The starting design is a 115-residue nanobody that sits against a mostly helical face of its target, BolA-like protein 1 from Rhabditida, using all three CDR loops and part of its framework.

Target sequence: MNTSKEGSVARAIHEKLHSFFSPIHLEVVCESYMHNVPKGSEKHFRVQIVSEKFEGCSVIQRHRLVNSCLADELSGHVHALRIDAIPPSKWMGQKTPESPHCRGGGGL

Starting design: EVQLVESGGGLVQAGESLRLSCAASGSISDDDVMGWYRQPPGKQREGVAAILGDDIIIYAESVKGRFAISKANAKNTVYLQMNSLRPEDTAVYYCKVYDDGKAYWGQGTQVTVSS

Structure prediction before any mutation:
């Protein structure tokens, strides 16, 4: 178990994706602060992953592969995962947009 | 619901081979991701190989060229052929089926590679 409370889920996601897909670009960003959740929560993530292993895969297939790789995290701590899984042939250095800012309202 | 039973683990010498098998009960669709994961001592479980449908196969770089995943749809069985085994391949190996939001795991089978 990681000793860092505020990075452990993000670190696990990064390590699993890096190890399995050998990406040329991997960005894992916790977006929980943009949602009405307790501070320090690791519940909402966006991932941009660029890997040769996605060449020849449909968008749906790429998403299924990434979701399968992160199944443990999705069944437990992670409520939402936004995935931008891109083969290098379709990537021009673009960044995945952040989630729209939450407007507040009711608590969790 | 899918139940998975792994077999084929054991103790081997470096350079030897093992073949793992995973028999799945229940319905498996072409959209399911089937695969093998491993948990080395003191580490988190990591992906080893995955197969989606009949033709999309992913290997972790550390096993590419040494391991081969295959699937026998008529038997609902997935295999992992492990060649040129190294001590760092020592781990509990798990079979997984990922069915659109739900993962089903086997019990795990120990593979120990001695130098």
């Amino acid at each position: 178990m990681n000793t860092s409370k505020e990075g452990s889920v993000a670190r696990a996601i990064h390590e699993k994706l890096h190890s399995f897909f050998s990406p040329i670009h991997l960005e894992v960003v916790c977006e929980s602060y943009m949602h009405n959740v307790p501070k320090g929560s690791e519940k909402h993530f966006r991932v941009q992953i660029v890997s040769e292993k996605f060449e020849g895969c449909s968008v749906i297939q790429r998403h299924r592969l990434v979701n399968s790789c992160l199944a443990d995290e999705l069944s437990g701590h992670v409520h939402a995962l936004r995935i931008d899984a891109i083969p290098p042939s379709k990537w021009m250095g673009q960044k995945t947009p952040e989630s729209p800012h939450c407007r507040g309202g009711g608590g969790l | 619901e899918v139940q998975l039973v792994e077999s084929g683990g054991g103790l081997v010498q470096a350079g030897e081979s093992l073949r793992l098998s995973c028999a799945a009960s229940g319905s498996i669709s072409d959209d399911d991701v089937m695969g093998w994961y491993r948990q080395p001592p003191g580490k988190q479980r990591e992906g080893v190989a995955a197969i989606l449908g009949d033709d999309i196969i992913i290997y972790a770089e550390s096993v590419k060229g040494r391991f081969a995943i295959s699937k026998a749809n008529a038997k609902n069985t997935v295999y992992l052929q492990m060649n040129s085994l190294r001590p760092e391949d020592t781990a509990v190996y798990y079979c997984k089926v990922y069915d659109d939001g739900k993962a089903y795991w086997g019990q795990g089978t120990q593979v120990t590679v001695s130098s």

Numbering is sequential along each chain and follows no antibody scheme. Every structure and change in binding here is computed, and none is confirmed by measurement.

In the binder's CDR2, Ala50, Leu52 and Ile58 cover a hydrophobic patch formed by target Phe20, Phe21 and Leu65. CDR1 and CDR3 meet the target helix between Arg64 and Ala71, while framework Arg45 forms a salt bridge with target Asp72. This design is the running best until another improves on it.

## D31N and D100S

Do D31N and D100S together strengthen, weaken or preserve binding?

Result: They weaken it, by this prediction. In CDR1, Asn31 rests against target Arg64 as Asp31 does, while in CDR3, Ser100 loses the faint contact Asp100 has with that arginine. Both edits remove negative charge near a positive side chain, which may explain the cost.

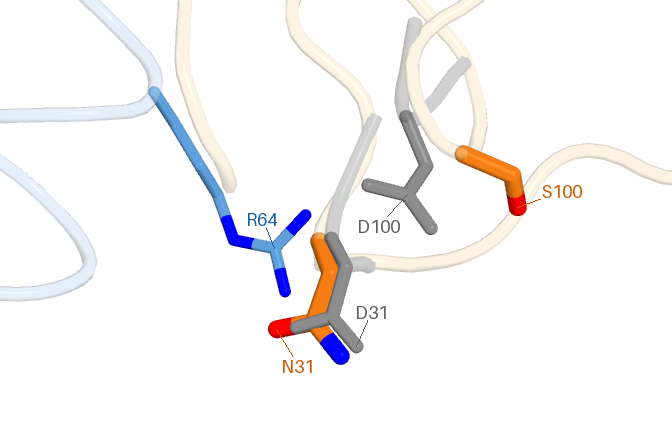
D31N and D100S beside target Arg64, with old side chains in gray, new ones in orange and target residues in blue. Only one of the repeated predictions is pictured each time, with dashes for its possible hydrogen bonds; the text follows the consensus of the predictions, so the two can differ.

## Y98M

What is your call on Y98M: keep, cut or indifferent?

Result: Cut; predicted binding worsens. Tyr98 in CDR3 lies across target Asn67, Ser68 and Ala71, and methionine retains only Ser68 and Ala71. A flexible chain probably covers this helix less well than a broad ring.

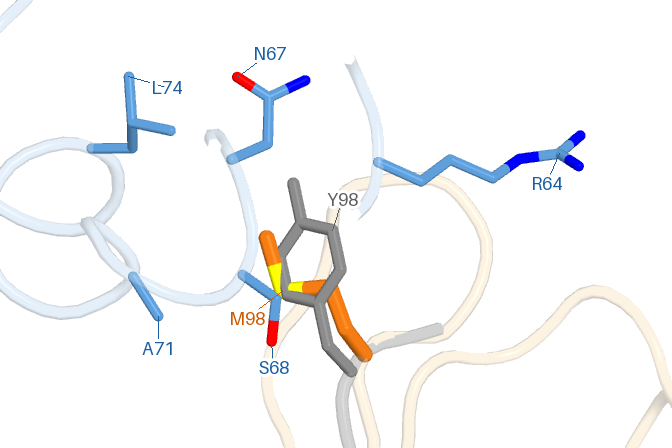
Y98M with target Arg64, Asn67, Ser68, Ala71 and Leu74.

## I28L and L52A

Is the nanobody a worse binder after I28L and L52A?

Result: Yes, it is predicted to bind far worse. Ile28 in CDR1 has no lasting contact with the target, whereas Leu52 in CDR2 leans on target Gln61 and Leu65. The edited design cannot be placed reliably. Shortening Leu52 is the likelier cause, though the edits are not separated.

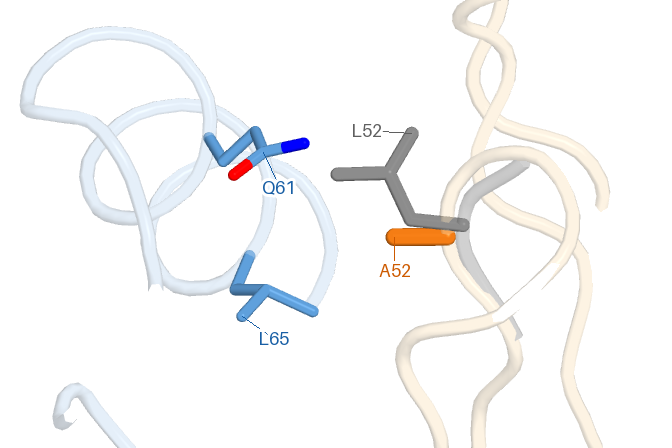
L52A with target Gln61 and Leu65.

## A103L

What is the binding outcome of A103L?

Result: A large predicted reduction. Ala103 in CDR3 only grazes target Ala71. Leucine makes fuller contact there, but binder Tyr37 loses its hydrogen bond to the backbone of target Ser68, and binder Arg45 its salt bridge to target Asp72. The extra bulk may push the framework out of position.

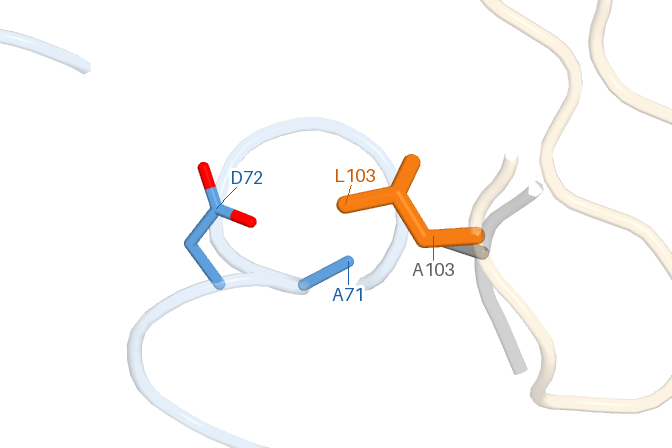
A103L with target Ala71 and Asp72.

## A50G

Is A50G predicted to improve on the running best?

Result: No, it is a step backward. The methyl group of Ala50 in CDR2 sits against target Phe20, which glycine hardly reaches. Even this small hydrophobic contact seems useful, and glycine may also loosen the backbone.

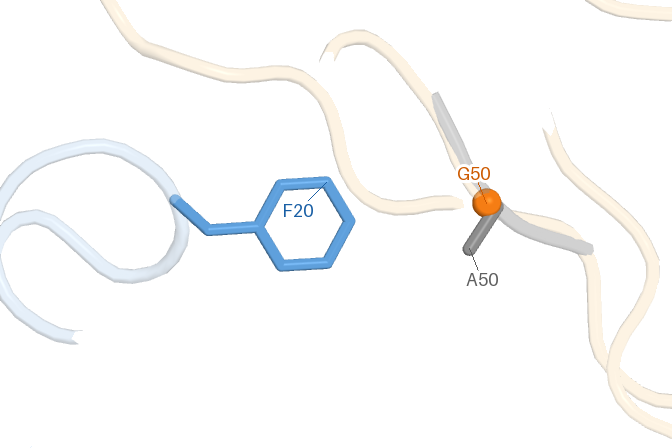
A50G with target Phe20.

## V33A and L52R

How should the design with V33A and L52R rank against the running best?

Result: Far below it in predicted binding. Val33 in CDR1 touches target Arg64 and Ser68, and binder Leu52 touches target Gln61 and Leu65. With both replaced, no dependable binding position emerges. Alanine may leave a gap, and arginine brings charge toward a hydrophobic surface; either could be responsible.

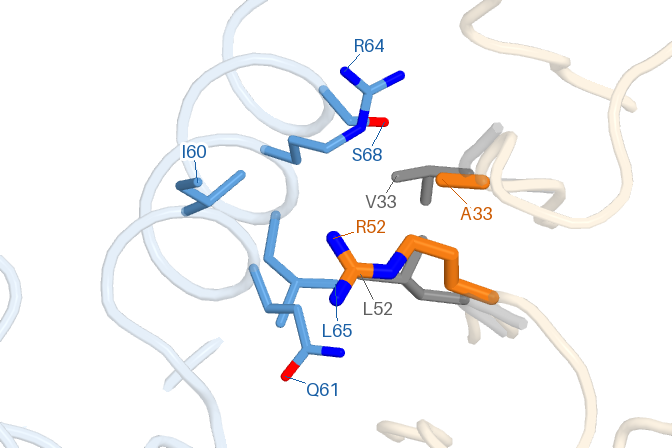
V33A and L52R laid onto the earlier design's pose, with target Ile60, Gln61, Arg64, Leu65 and Ser68.

## V33N

What is your best estimate for V33N: stronger, weaker or unchanged binding?

Result: Much weaker, by this prediction. Binder Val33 fits against target Arg64 and Ser68, but with asparagine the arrangement of the complex becomes uncertain. The two side chains are similar in size, so the site appears to need valine's nonpolar surface or branched shape.

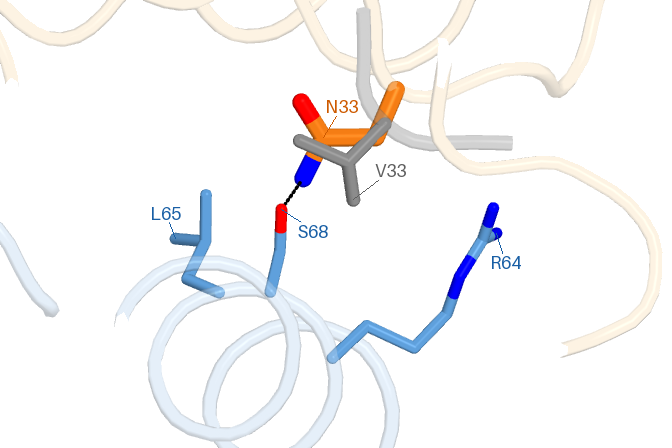
V33N with target Arg64, Leu65 and Ser68.

## I58K

Should we keep I58K, cut it or be indifferent?

Result: Cut; predicted binding worsens sharply. Ile58 in CDR2 nestles among target Phe20, Phe21, Lys53 and Leu65, and the lysine design finds no convincing fit. Burying a positive charge in that hydrophobic patch, next to another lysine, is probably costly.

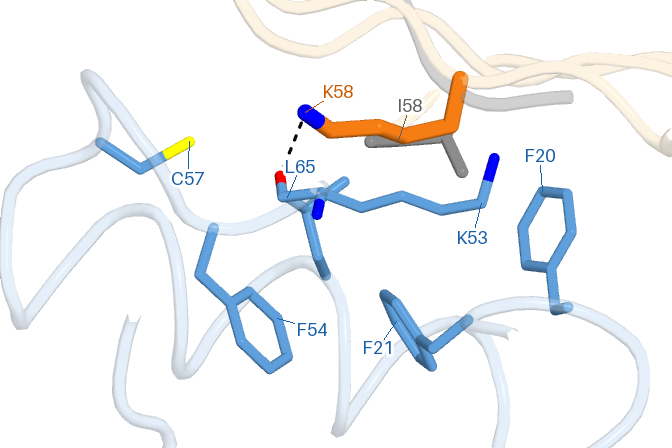
I58K with target Phe20, Phe21, Lys53, Phe54, Cys57 and Leu65.

## I56Y and K96H

Does the design with I56Y and K96H bind worse than the running best?

Result: No, it is predicted to bind better, and both edits carry forward. Ile56 in CDR2 touches target Cys57 and Gln61; tyrosine keeps Cys57 and hydrogen-bonds to the backbone of target Lys53 and Glu55. In CDR3, His96 retains lysine's hydrogen bond to the side chain of target Ser68, but not the one to its backbone.

Elsewhere, binder Tyr37 gains hydrogen bonds to target Ser68 and the Cys69 backbone, while binder Tyr98 leaves target Ala71. Better seating of the framework may contribute, but this comparison cannot credit either edit alone.

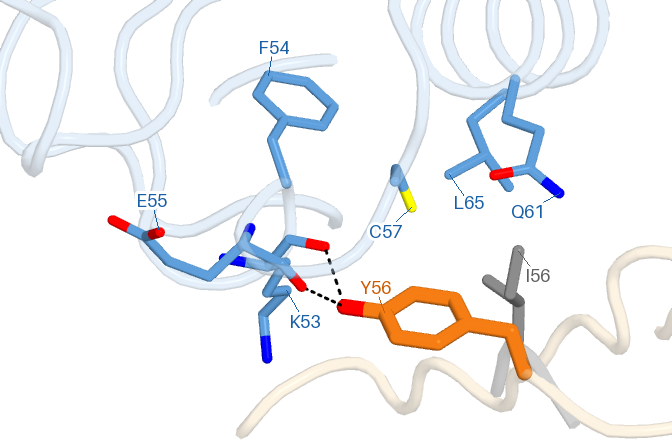
I56Y with target Lys53, Phe54, Glu55, Cys57, Gln61 and Leu65.

## L52F and I58V

What happens to binding with L52F and I58V?

Result: A large predicted reduction. Binder position 52 keeps target Gln61 but trades Leu65 for Arg64, and the shorter Val58 loses target Phe21. Framework Gln44 and Arg45 also lose hydrogen bonds to target Ala12 and Lys16, respectively. Both replacements are hydrophobic, which suggests that shape matters here too.

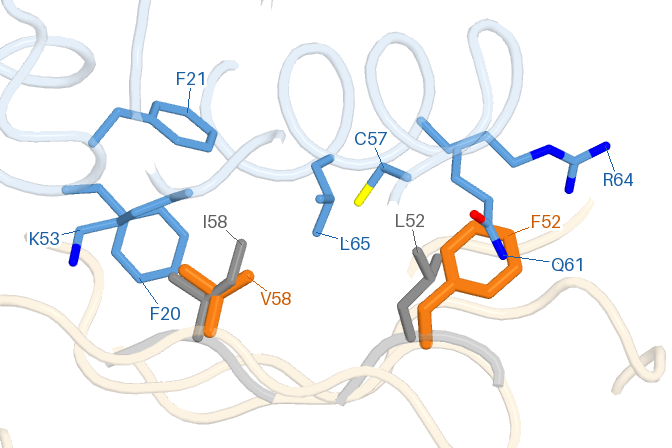
L52F and I58V with target Phe20, Phe21, Lys53, Gln61, Arg64 and Leu65.

## A50I and I58V

Would you expect A50I with I58V to improve on the running best?

Result: No, the prediction is a long step backward. Binder Ile50 keeps alanine's contact with target Phe20 and adds Leu65, while binder Val58 loses target Phe21 and Leu65. Framework Ala60 also meets target Phe20, yet moving bulk from one position to its neighbor apparently fails to reproduce the fit.

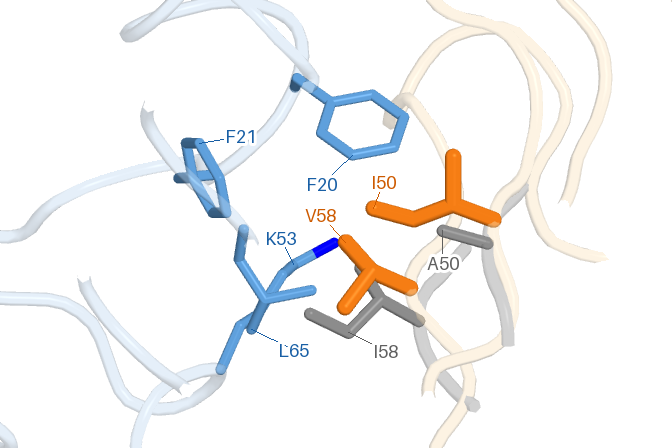
A50I and I58V with target Phe20, Phe21, Lys53 and Leu65.

## D31Q and Y98Q

Where does the design with D31Q and Y98Q rank?

Result: Below the running best in predicted binding. In the running best, binder Asp31 forms a salt bridge with target Arg64, and binder Tyr98 covers target Arg64, Asn67 and Ser68. Gln31 offers the arginine only a backbone hydrogen bond, and Gln98 no longer reaches it. Binder Asp100 picks up a salt bridge to that arginine, seemingly too little to compensate.

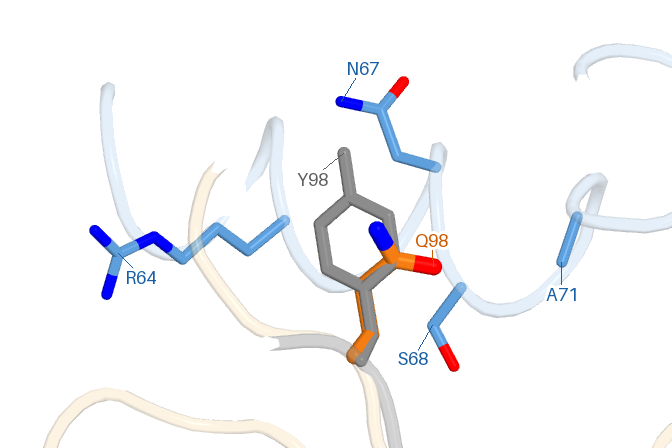
Y98Q with target Arg64, Asn67, Ser68 and Ala71.

## Y56G

Does Y56G strengthen, weaken or preserve binding?

Result: It roughly preserves it, by this prediction, so the running best keeps Tyr56. Glycine gives up the hydrogen bonds to the backbone of target Lys53 and Glu55, along with the Cys57 contact. Meanwhile, binder Ala60 gains target Phe20 and binder Val33 loses target Ser68. The tyrosine's bonds may be worth little overall, perhaps because water can satisfy the same groups.

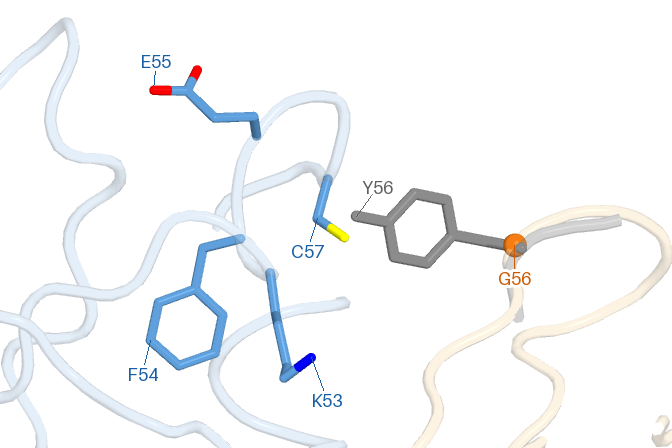
Y56G with target Lys53, Phe54, Glu55 and Cys57.

## Y56T

What is the call on Y56T: keep, cut or indifferent?

Result: Keep; predicted binding improves, and Thr56 joins His96 in the running best. Threonine drops tyrosine's hydrogen bonds and only brushes target Cys57. Binder Asp54 gains a hydrogen bond to target Gln61 and binder Ala60 meets target Phe20, although binder Asp31 loses its salt bridge and Val33 its contact with target Ser68.

Threonine's own contacts do not explain the gain. A small branched residue may shape CDR2 better than bulky tyrosine or flexible glycine.

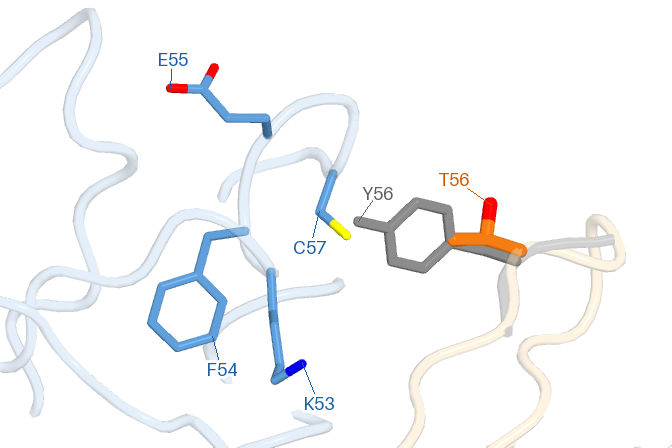
Y56T with target Lys53, Phe54, Glu55 and Cys57.

## D31W and Y98E

Is binding worse after D31W and Y98E?

Result: Yes, far worse, as modelled. Binder Asp31 and Tyr98 both touch target Arg64, but Trp31 finds no stable partner and Glu98 keeps only target Ser68. Binder Ala50 also loses target Phe20. Binder Asp32 now pairs with the arginine, which apparently cannot make up for the lost coverage.

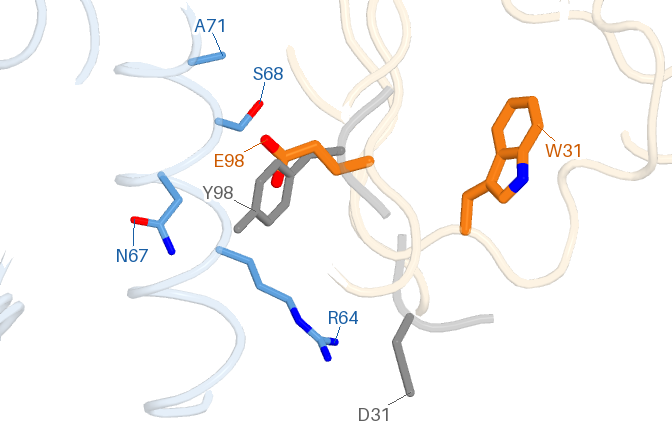
D31W and Y98E with target Arg64, Asn67, Ser68 and Ala71.

## I28L and L52D

What do I28L and L52D do to binding?

Result: They bring a large predicted reduction. Binder position 28 stays off the interface. Asp52 hydrogen-bonds to target Gln61 but abandons leucine's contact with target Leu65, and framework Gln44 and Ala60 lose target Ala12 and Phe20, respectively. A polar bond seems a poor substitute for hydrophobic cover here.

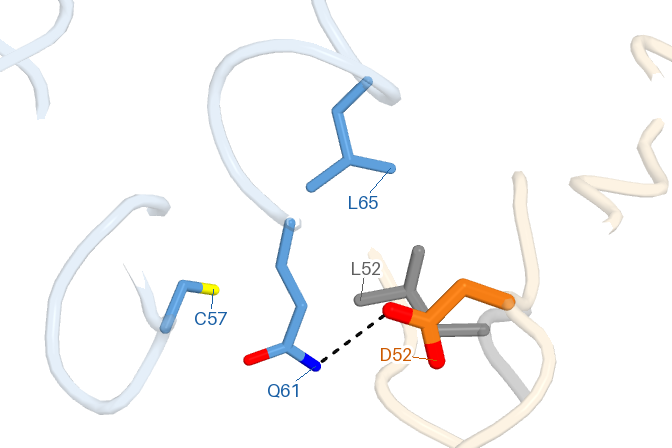
L52D with target Cys57, Gln61 and Leu65.

## I58F and Y59K

Are I58F and Y59K together predicted to be an improvement?

Result: No, a step backward. Binder Phe58 keeps isoleucine's contacts with target Phe20, Lys53 and Leu65 and adds Cys57, while binder position 59 retains its backbone hydrogen bond to target Lys53. These contacts leave the loss unexplained. The ring may fit awkwardly, or the new lysine may be unwelcome near the target's own.

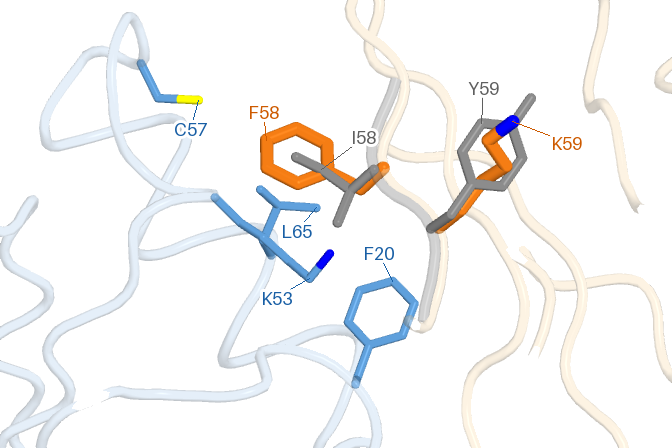
I58F and Y59K with target Phe20, Lys53, Cys57 and Leu65.

## I58V and Y98S

How would you rank I58V with Y98S against the running best?

Result: Below it in predicted binding. Binder Val58 still reaches target Phe20, Lys53 and Leu65, though neighboring Ala50 loses its hold on that phenylalanine. Binder Ser98 keeps target Ser68 but gives up Arg64 and Asn67. The smaller side chains probably thin the packing at both sites.

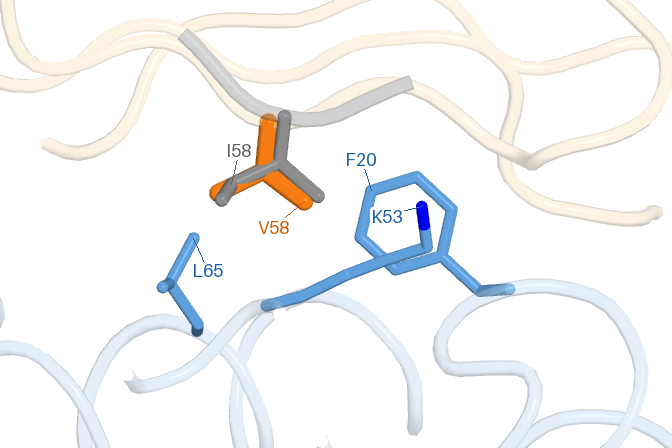
I58V with target Phe20, Lys53 and Leu65.

## I58L and Y98V

Would you estimate that I58L and Y98V strengthen, weaken or preserve binding?

Result: They weaken it greatly, by this prediction. Binder Leu58 keeps isoleucine's partners and adds target Phe21, but binder Val98 loses target Arg64 and Asn67. In the framework, Trp105 gains a hydrogen bond to target Asp72, while Tyr37 and Gln44 lose bonds to target Ser68 and Ala12, respectively. Losing the tyrosine ring is a plausible cause, though leucine may share the blame.

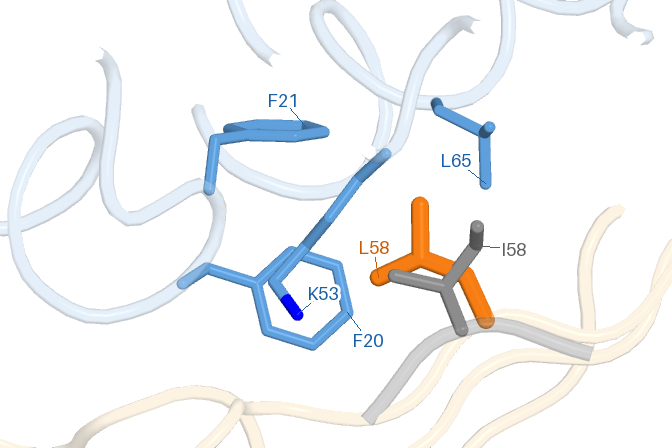
I58L with target Phe20, Phe21, Lys53 and Leu65.

## What the target wants

The best design overall carries I56T and K96H and is predicted to bind far better than the starting design.

Final design: EVQLVESGGGLVQAGESLRLSCAASGSISDDDVMGWYRQPPGKQREGVAAILGDDTIIYAESVKGRFAISKANAKNTVYLQMNSLRPEDTAVYYCHVYDDGKAYWGQGTQVTVSS

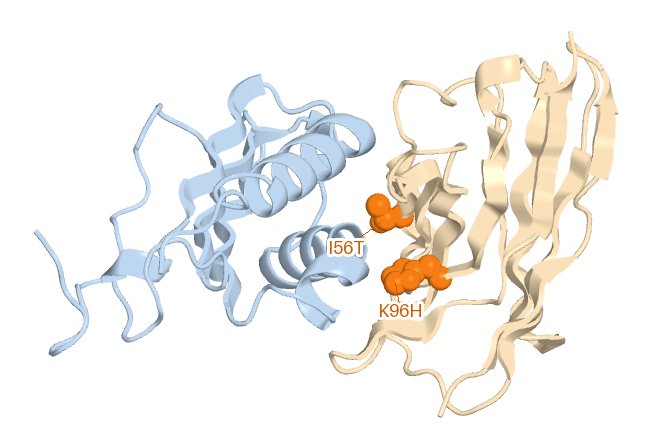
The final complex, with the target in pale blue, the binder in pale orange and the side chains changed by I56T and K96H as orange spheres.

The predictions favor closely fitted aliphatic side chains over target Phe20 and Leu65, supplied by binder Ala50, Leu52 and Ile58. Along the target helix from Arg64 to Ser68, they favor nonpolar Val33 and the broad ring of Tyr98 on the binder. Acidic Asp31 also appears to suit target Arg64, although it is never edited alone.

At binder position 56, a small threonine is preferred to tyrosine despite making less contact. Binder His96 and Tyr37 provide hydrogen bonds around target Ser68, though histidine's own contribution is not isolated. Framework Gln44 and Arg45 extend the interface to target Ala12 and Asp72.

The predictions argue against putting charge into the hydrophobic patch, resizing the side chains that cover it, removing the ring at binder position 98 or adding bulk at binder position 103. Above all, they favor preserving the fit of the whole interface, since several designs gain a local contact and still fare worse.